# Fitting a minibinder to the surface of thioredoxin

The surface this minibinder covered was a patch of loops and a neighbouring helix on a thioredoxin from Actinomycetota. It offered a tryptophan and several other nonpolar side chains, with acidic residues alongside. All structures and binding effects described here were computed, not measured.

Target sequence: MSHSRDVTDASFQADVLDAEKTVIVDFWAPWCGPCKAVSPVLDQIAAENPGIELVKIDVDDNPEIAMKYKITSIPAMKVFQKGEVVKTVIGAKPKPALEQEFADFLK

Starting binder, 77 residues: DEAAYIRRLREVAFQARILAKFIEKGGGISVSALMRLAREKLRFYRENKAGFDGLDEHERRTVEETMAVLRRFLRNN

The predicted pose of the binder on its target:
């Protein structure tokens, strides 16, 4: 079961930028095979770490946010704290590698 | 090298696709800014046409559909 929710161009401010928790944003699209491989790994990490929130944004349907944050390839993951990007991870990675990338935020 | 060049082509194609999607949704930034971005992507495509022709058929079709949206936008503004 997913421990994430979808966000949109319209909801991004409230759901990500104004969030109290650390938010990991997964930039994806339906045609992206590697995006689909990384999604269940991110769901596991979010389930194991209730102090973070995972959200997903489809870049085909939500091009404003994809342009604003200059997404050049997917999957891309950006960690937001207090409305600011504090980490960017590009590309599909196994769970241990993603946990290492996010280690400062998984407390 | 060749792998890095192909990666660059795919990154530019991705950015052009997102721009085209933004234009189709009636995006909120100025028309002049969108026109400048569209011209940049079309110029890159023309200058690297041989490289794009070397991508697979699905990628080529997607890129050409993207460029058609950008060309139409420039014609209409």
């Amino acid at each position: 079961m997913s421990h994430s929710r979808d966000v949109t161009d319209a909801s991004f401010q409230a759901d990500v930028l104004d969030a109290e928790k650390t938010v990991i944003v997964d930039f994806w699209a339906p045609w992206c095979g590697p995006c689909k491989a990384v999604s269940p790994v991110l769901d596991q990490i979010a389930a194991e770490n209730p102090g973070i929130e995972l959200v997903k944004i489809d870049v085909d349907d939500n091009p404003e946010i994809a342009m604003k944050y200059k997404i050049t390839s997917i999957p891309a993951m950006k960690v937001f704290q207090k409305g600011e990007v504090v980490k960017t991870v590009i590309g599909a990675k196994p769970k241990p590698a993603l946990e290492q990338e996010f280690a400062d935020f998984l407390k | 090298d060749e792998a890095a060049y192909i990666r660059r082509l795919r990154e530019v194609a991705f950015q052009a696709r997102i721009l085209a999607k933004f234009i189709e949704k009636g995006g909120g930034i100025s028309v002049s800014a969108l026109m400048r971005l569209a011209r940049e992507k079309l110029r890159f495509y023309r200058e690297n046409k041989a490289g794009f022709d070397g991508l697979d058929e699905h990628e080529r079709r997607t890129v050409e559909e993207t460029m058609a949206v950008l060309r139409r936008f420039l014609r209409n503004n």

The binder met the patch mainly with its first helix. Binder E11, F14 and Q15 lay against the target loop running from I71 to I74, with F14 also reaching target W31 and V59. Binder R17 spanned target W31 and D60. Farther along, binder I18, K21, F22 and K25 gathered around target P63. Each mutant below was made from the running best and compared with it, beginning with this design.

## Along the first helix

The mutant carrying F14→L and S30→P was predicted to bind far more tightly, and it became the running best. Leucine kept the phenylalanine's contacts with target W31, T72, S73 and I74 but gave up V59 and I71. Binder I18 also lost target V59, while binder I29 gained target M67. Position 30, in a binder loop, had no lasting contact either way. A smaller side chain may have seated the helix better, or proline may have stiffened the loop; this mutant could not separate the two.

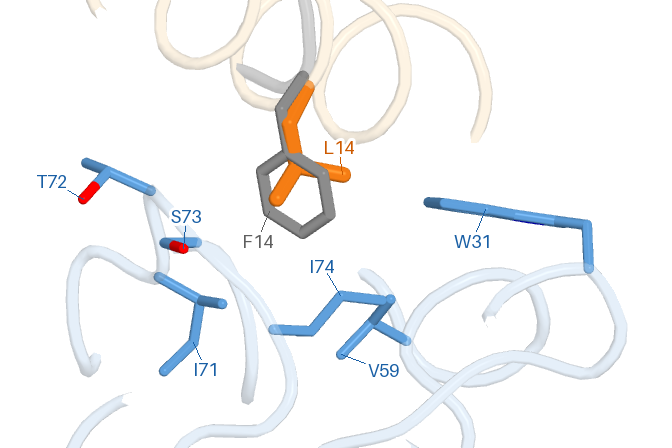
F14→L beside target W31, V59 and I71 to I74, with the old side chain in gray, the new one in orange and target residues in blue. Each close-up shows one of several predicted models, with close polar atoms joined by dashes; some don't hold up in repeat predictions, and the text doesn't count them.

Q15→Y with K25→R was predicted to weaken binding greatly. Binder Q15 had rested on target T72, while K25 had formed a salt bridge with target D9, hydrogen-bonded to the D61 backbone and leaned on P63. The mutant could not be placed reliably. Arginine preserved the charge, so its different shape, the tyrosine's bulk or both may have been responsible.

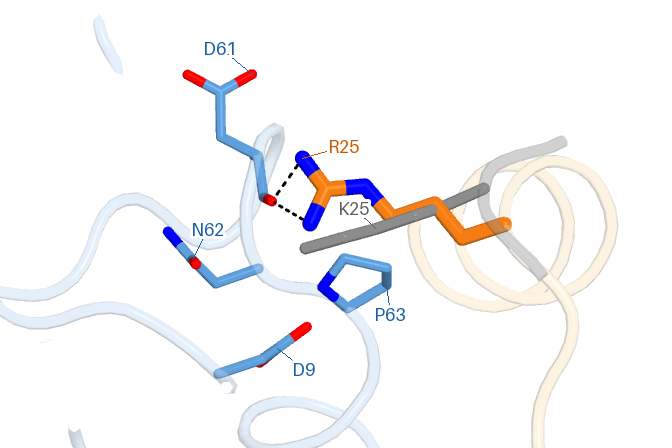
K25→R with target D9, D61, N62 and P63.

For L14→H and I18→F, the predicted effect was strongly negative. Binder L14 had sat against target W31 and the T72 loop, and I18 against target P63, A66 and M67. No dependable arrangement emerged, perhaps because a polar ring and a bulky one were poor substitutes for aliphatic side chains in the middle of the interface.

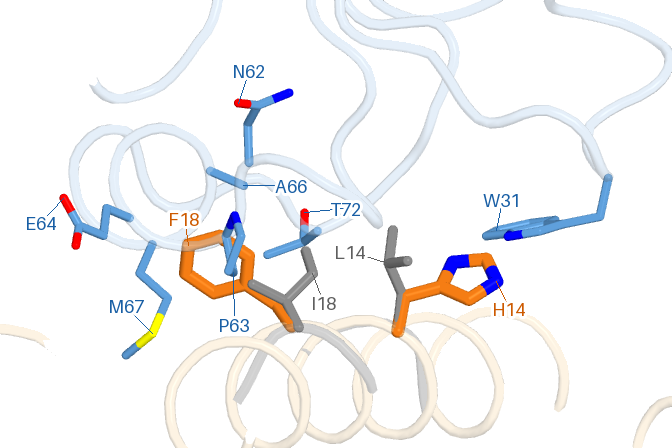
L14→H and I18→F laid onto the earlier design's pose, near target W31, P63, A66, M67 and T72.

Combining R17→N with K25→N was expected to give a much weaker binder. Binder R17 had lain against target W31 and paired with D60, while K25 had paired with target D9. Short, neutral asparagines could supply neither salt bridge, a plausible reason why the binder's position became uncertain.

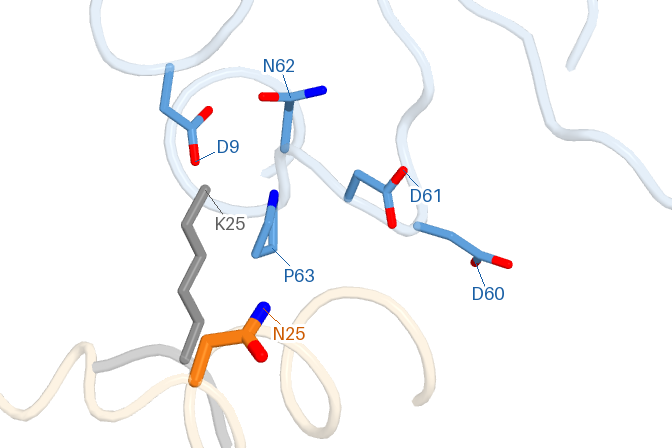
K25→N laid onto the earlier design's pose, with target D9 and D60 to P63.

## Around target P63 and M67

E24→K together with L37→S was expected to hurt binding badly. Binder E24 had made no consistent contact, and L37, on the second helix, had only grazed target M67. Those contacts did not explain why the mutant lacked a well-defined placement. The charge reversal or the loss of a hydrophobic side chain may have unsettled the binder's own fold.

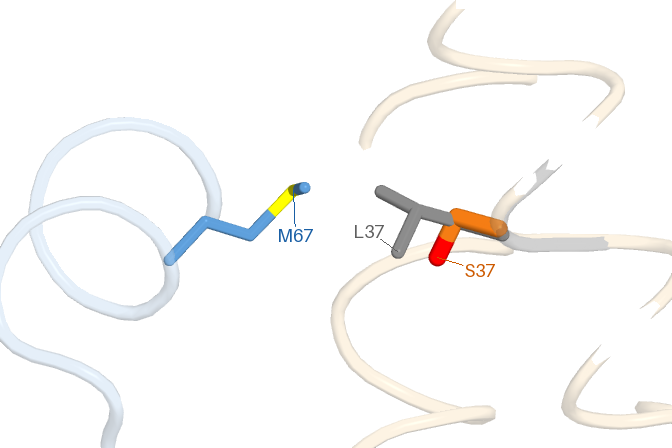
L37→S laid onto the earlier design's pose, beside target M67.

The mutant with L14→N and I18→F was predicted to bind far more weakly. It altered the side chains that had covered target W31 and M67, and it yielded no trustworthy complex. As in the histidine mutant, a polar residue at binder position 14 came with phenylalanine at 18, so either edit could have carried the penalty.

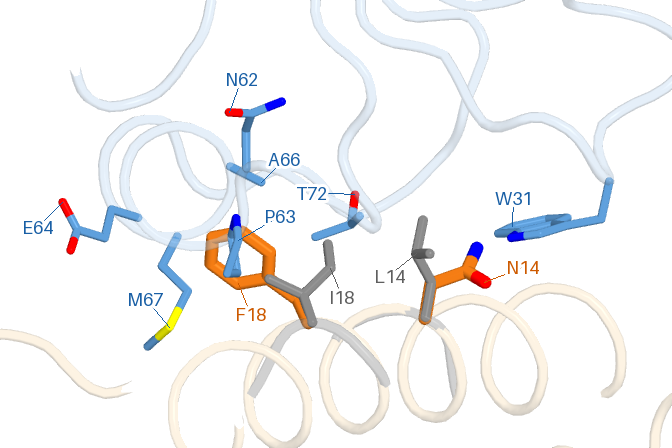
L14→N and I18→F laid onto the earlier design's pose, among target W31, P63, A66, M67 and T72.

On its own, K21→F was predicted to weaken binding sharply. Binder K21 had lain along target D60 and P63; with phenylalanine, the binding geometry was unresolved. A flexible chain with a positive tip probably suited this acidic edge better than a rigid ring, even without a salt bridge.

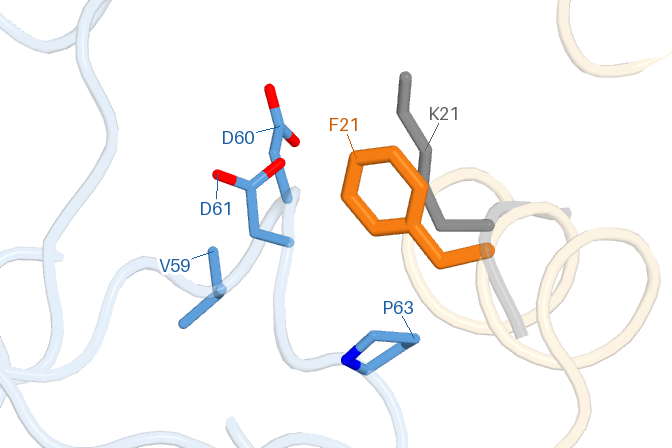
K21→F laid onto the earlier design's pose, with target V59, D60, D61 and P63.

The predicted effect of R17→N with L37→Y was large and negative. Binder R17 had engaged target W31 and D60, whereas L37 had just brushed target M67. No convincing placement was found. Losing the arginine's reach and charge was again a reasonable explanation, although tyrosine might also have crowded the second helix.

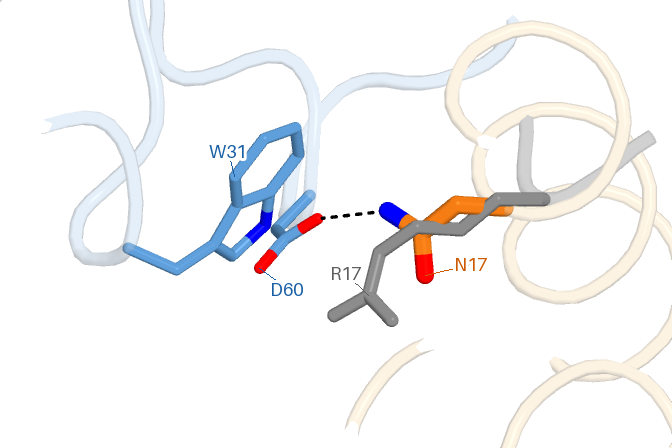
R17→N beside target W31 and D60.

## Beside target T72 and W31

Q15→E and A33→E were predicted to strengthen binding, and both were carried into the running best. Binder E15 rested on target T72 just as glutamine had, and position 33, on the second helix, had no regular contact before or after. The pair added negative charge, but the contacts did not account for the gain.

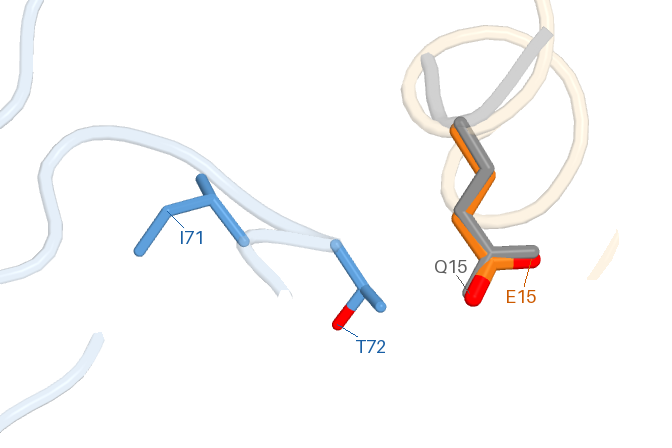
Q15→E beside target I71 and T72.

H58→L was predicted to leave binding about the same, and it was not kept. Histidine, on the binder's third helix, had skimmed target W31, while leucine made no persistent contact. That glancing touch apparently contributed little.

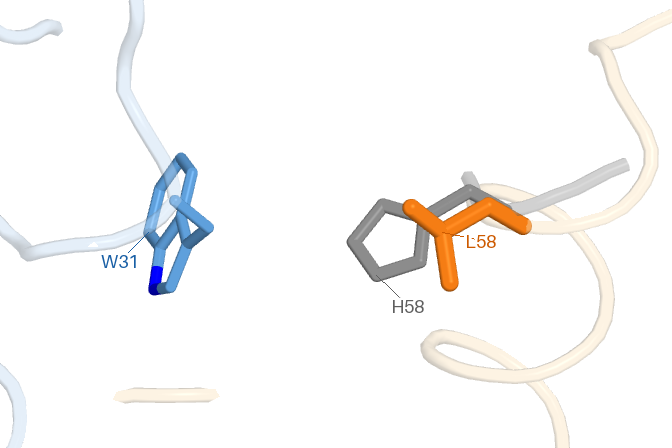
H58→L near target W31.

L14→F, which restored the starting residue, was expected to hurt binding. The ring regained target V59 and I71, while binder I18 picked up target V59 and lost A66 and I71. This single edit showed that leucine was favored in this background, although phenylalanine touched more of the target. The larger ring may have made its contacts at the expense of its neighbour's fit.

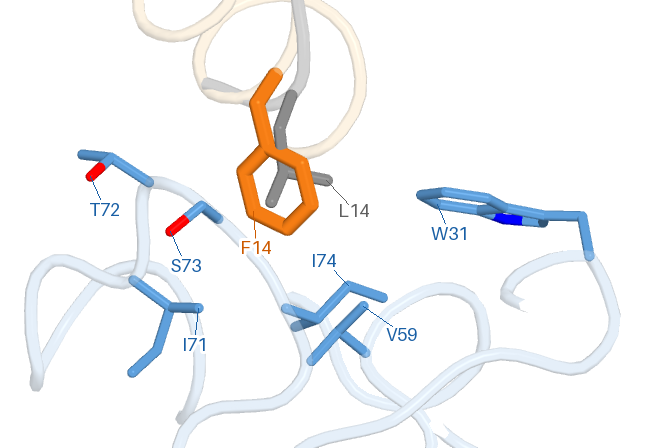
L14→F with target W31, V59 and I71 to I74.

With E11→N and L14→S, the mutant was expected to be a far weaker binder. Binder E11 had lain against target T72, beside the leucine's patch on W31 and T72 to I74. The new contacts could not be assigned with confidence. Serine probably offered too little nonpolar surface, though shortening and neutralizing residue 11 could also have mattered.

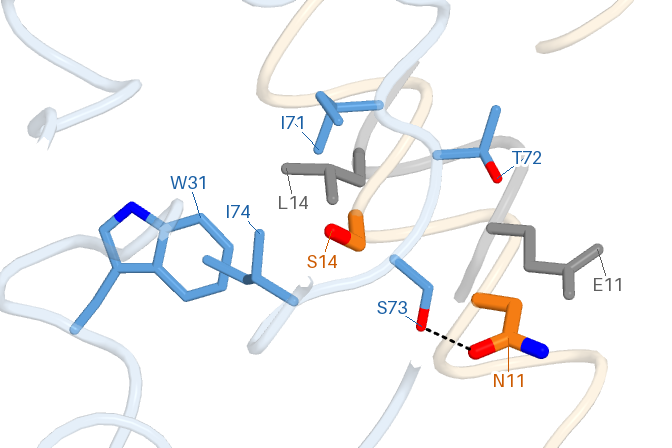
E11→N and L14→S with target W31 and I71 to I74.

For H58→M, the predicted effect was roughly neutral, leaving the running best unchanged. Like leucine, methionine gave up the histidine's faint contact with target W31. A longer, flexible hydrophobic side chain found nothing on the target to hold consistently.

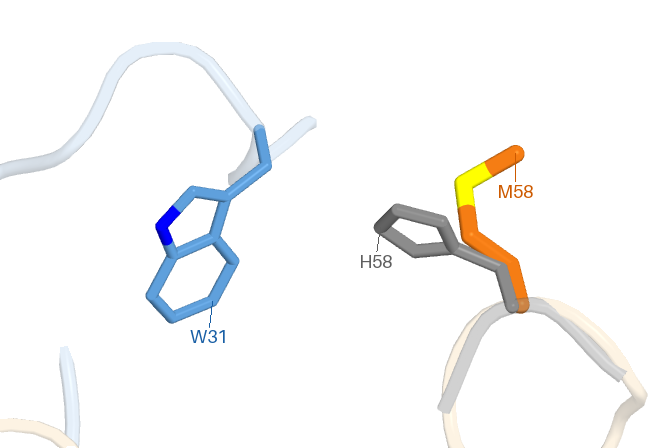
H58→M near target W31.

## Across the patch from target W31 to E64

R17→V paired with F22→L was predicted to weaken binding severely. Binder F22 had covered target P63, E64 and M67, and R17 had joined target W31 and D60. The mutant had no reliable orientation on the target. Valine could not form the salt bridge and generally suits helices poorly, but its effect was not separated from the leucine's.

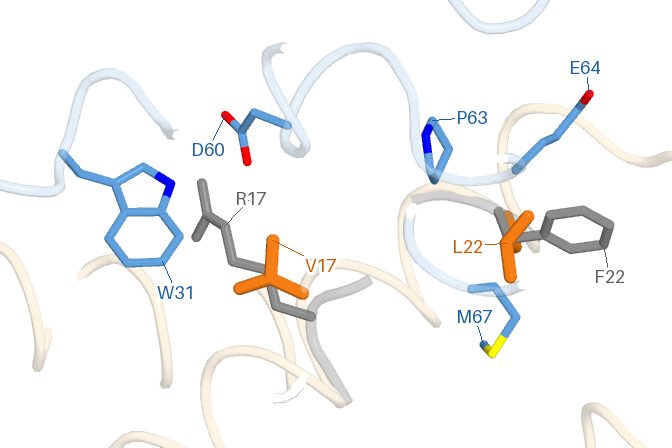
R17→V and F22→L with target W31, D60, P63, E64 and M67.

The E11→H and L14→M mutant was predicted to bind much more weakly. The binder shifted, and positions 11, 14 and 15 all lost target T72. Binder H11 only brushed target S73, E15 moved onto that serine, and M14 retained target W31, S73 and I74. Binder I18 left target P63 for W31 and T72, and the salt bridge from binder R17 to target D60 broke. Local edits had thus changed contacts well along the helix, which probably explained the size of the loss.

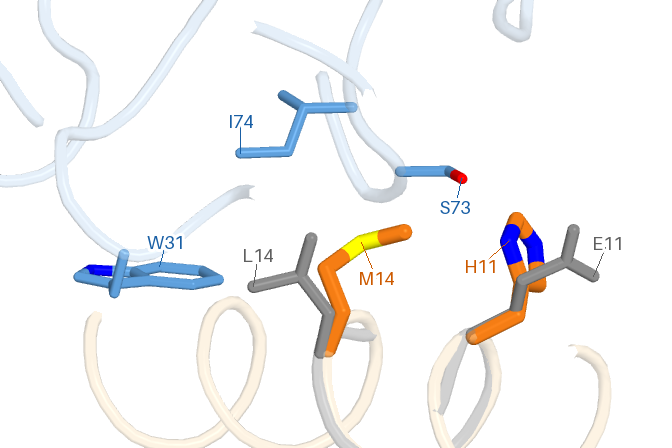
E11→H and L14→M near target W31, S73 and I74, with the old binder laid onto the new pose.

V31→M with H58→D was expected to make little difference to binding, and neither edit was retained. Binder position 31, on the second helix, had no stable contact with either side chain. Aspartate at 58 dropped the light touch on target W31, again suggesting that it was dispensable.

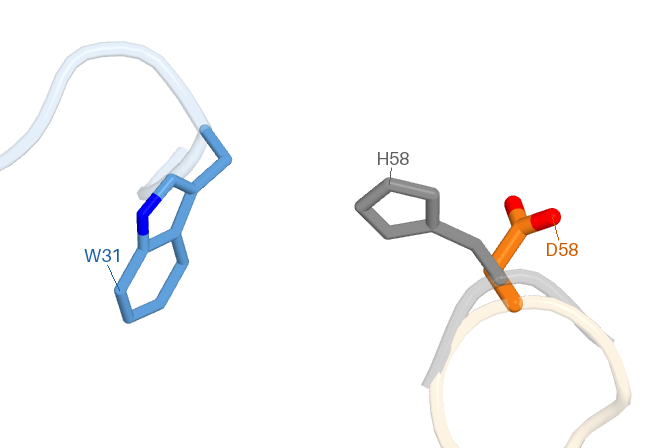
H58→D near target W31.

F22→A was expected to help binding, and this mutant became the running best. Alanine kept target P63 but no longer reached E64 or M67. The binder's adjoining loop now engaged target E64, through a backbone hydrogen bond from G28 and packing by I29, while binder I18 gained target V59. Removing the ring seems to have let the loop settle closer.

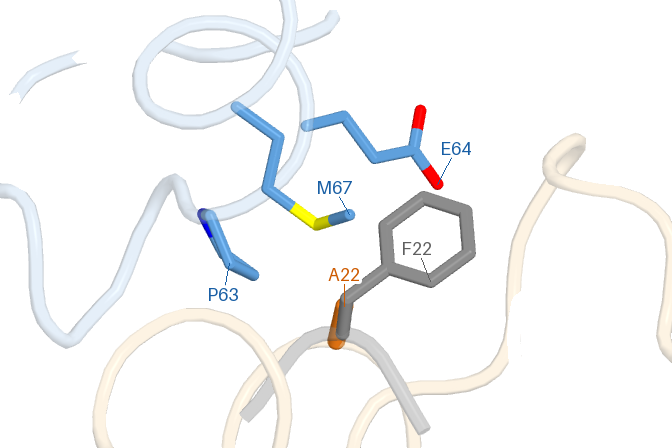
F22→A with target P63, E64 and M67.

The predicted effect of L14→Y and R17→H was heavily negative. Both original binder residues had pressed against target W31, and the arginine had also paired with target D60. No clear binding mode remained. Tyrosine may have shared phenylalanine's difficulty with size, while the shorter, mostly neutral histidine was unlikely to replace the salt bridge.

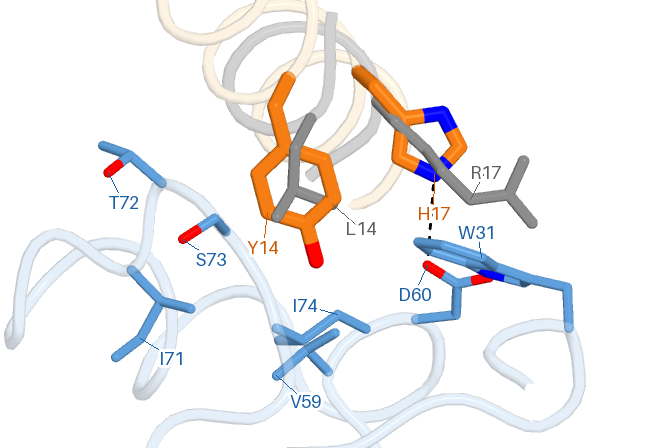
L14→Y and R17→H with target W31, V59, D60 and I71 to I74.

E2→N with L34→P was predicted to weaken binding by a wide margin. Binder position 2 had no sustained contact in either form, and proline at 34 lost the leucine's slight touch on target M67. Binder G28 and I29 also let go of target E64, and I18 of target V59. Proline may have distorted the second helix and displaced the preceding loop, though it was not tested alone.

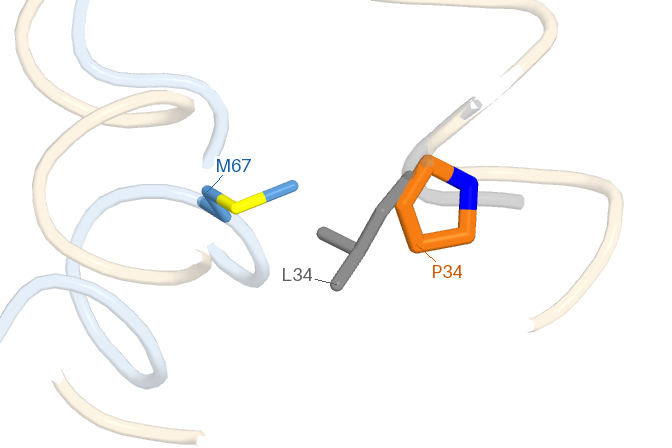
L34→P beside target M67.

## The whole interface

The overall best was the F22→A mutant, which also carried F14→L, Q15→E, S30→P and A33→E. It was predicted to bind far more tightly than the start, with a confidently modelled interface.

Final sequence: DEAAYIRRLREVALEARILAKAIEKGGGIPVSELMRLAREKLRFYRENKAGFDGLDEHERRTVEETMAVLRRFLRNN

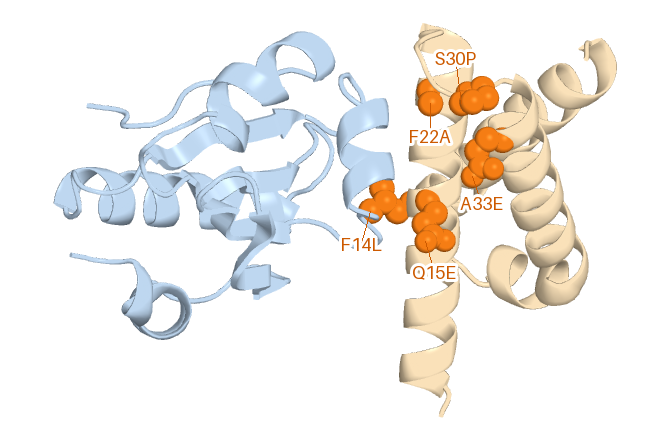
The final complex, with the target in pale blue, the binder in pale orange and side chains that differ from the start as orange spheres.

The predictions favored a helix with aliphatic side chains at its centre: binder L14 against target W31 and T72 to I74, and binder I18 against target V59, P63, A66, M67 and I71. Long, positive side chains served the acidic edge, with binder R17 pairing with target D60, K25 pairing with target D9, and K21 lying over target D60 and P63. Binder E11 and E15 rested on target T72. A small residue at binder position 22 was preferred to phenylalanine, apparently making room for G28 and I29 to reach target E64. Binder E15, P30 and E33 arrived in paired edits, so their individual value remained unknown, while position 58 tolerated every replacement tried.

The clearest thing to avoid was phenylalanine at binder positions 14, 21 and 22, each disfavored in a single-edit comparison. With less certainty about the individual edits, the predictions also argued against polar residues at 14, a ring at 18, replacing E11, R17 or K25, and disturbing the second helix's L34 or L37. On this surface, they favored side chains that left their neighbours room to fit, even when a larger one could touch more of the target.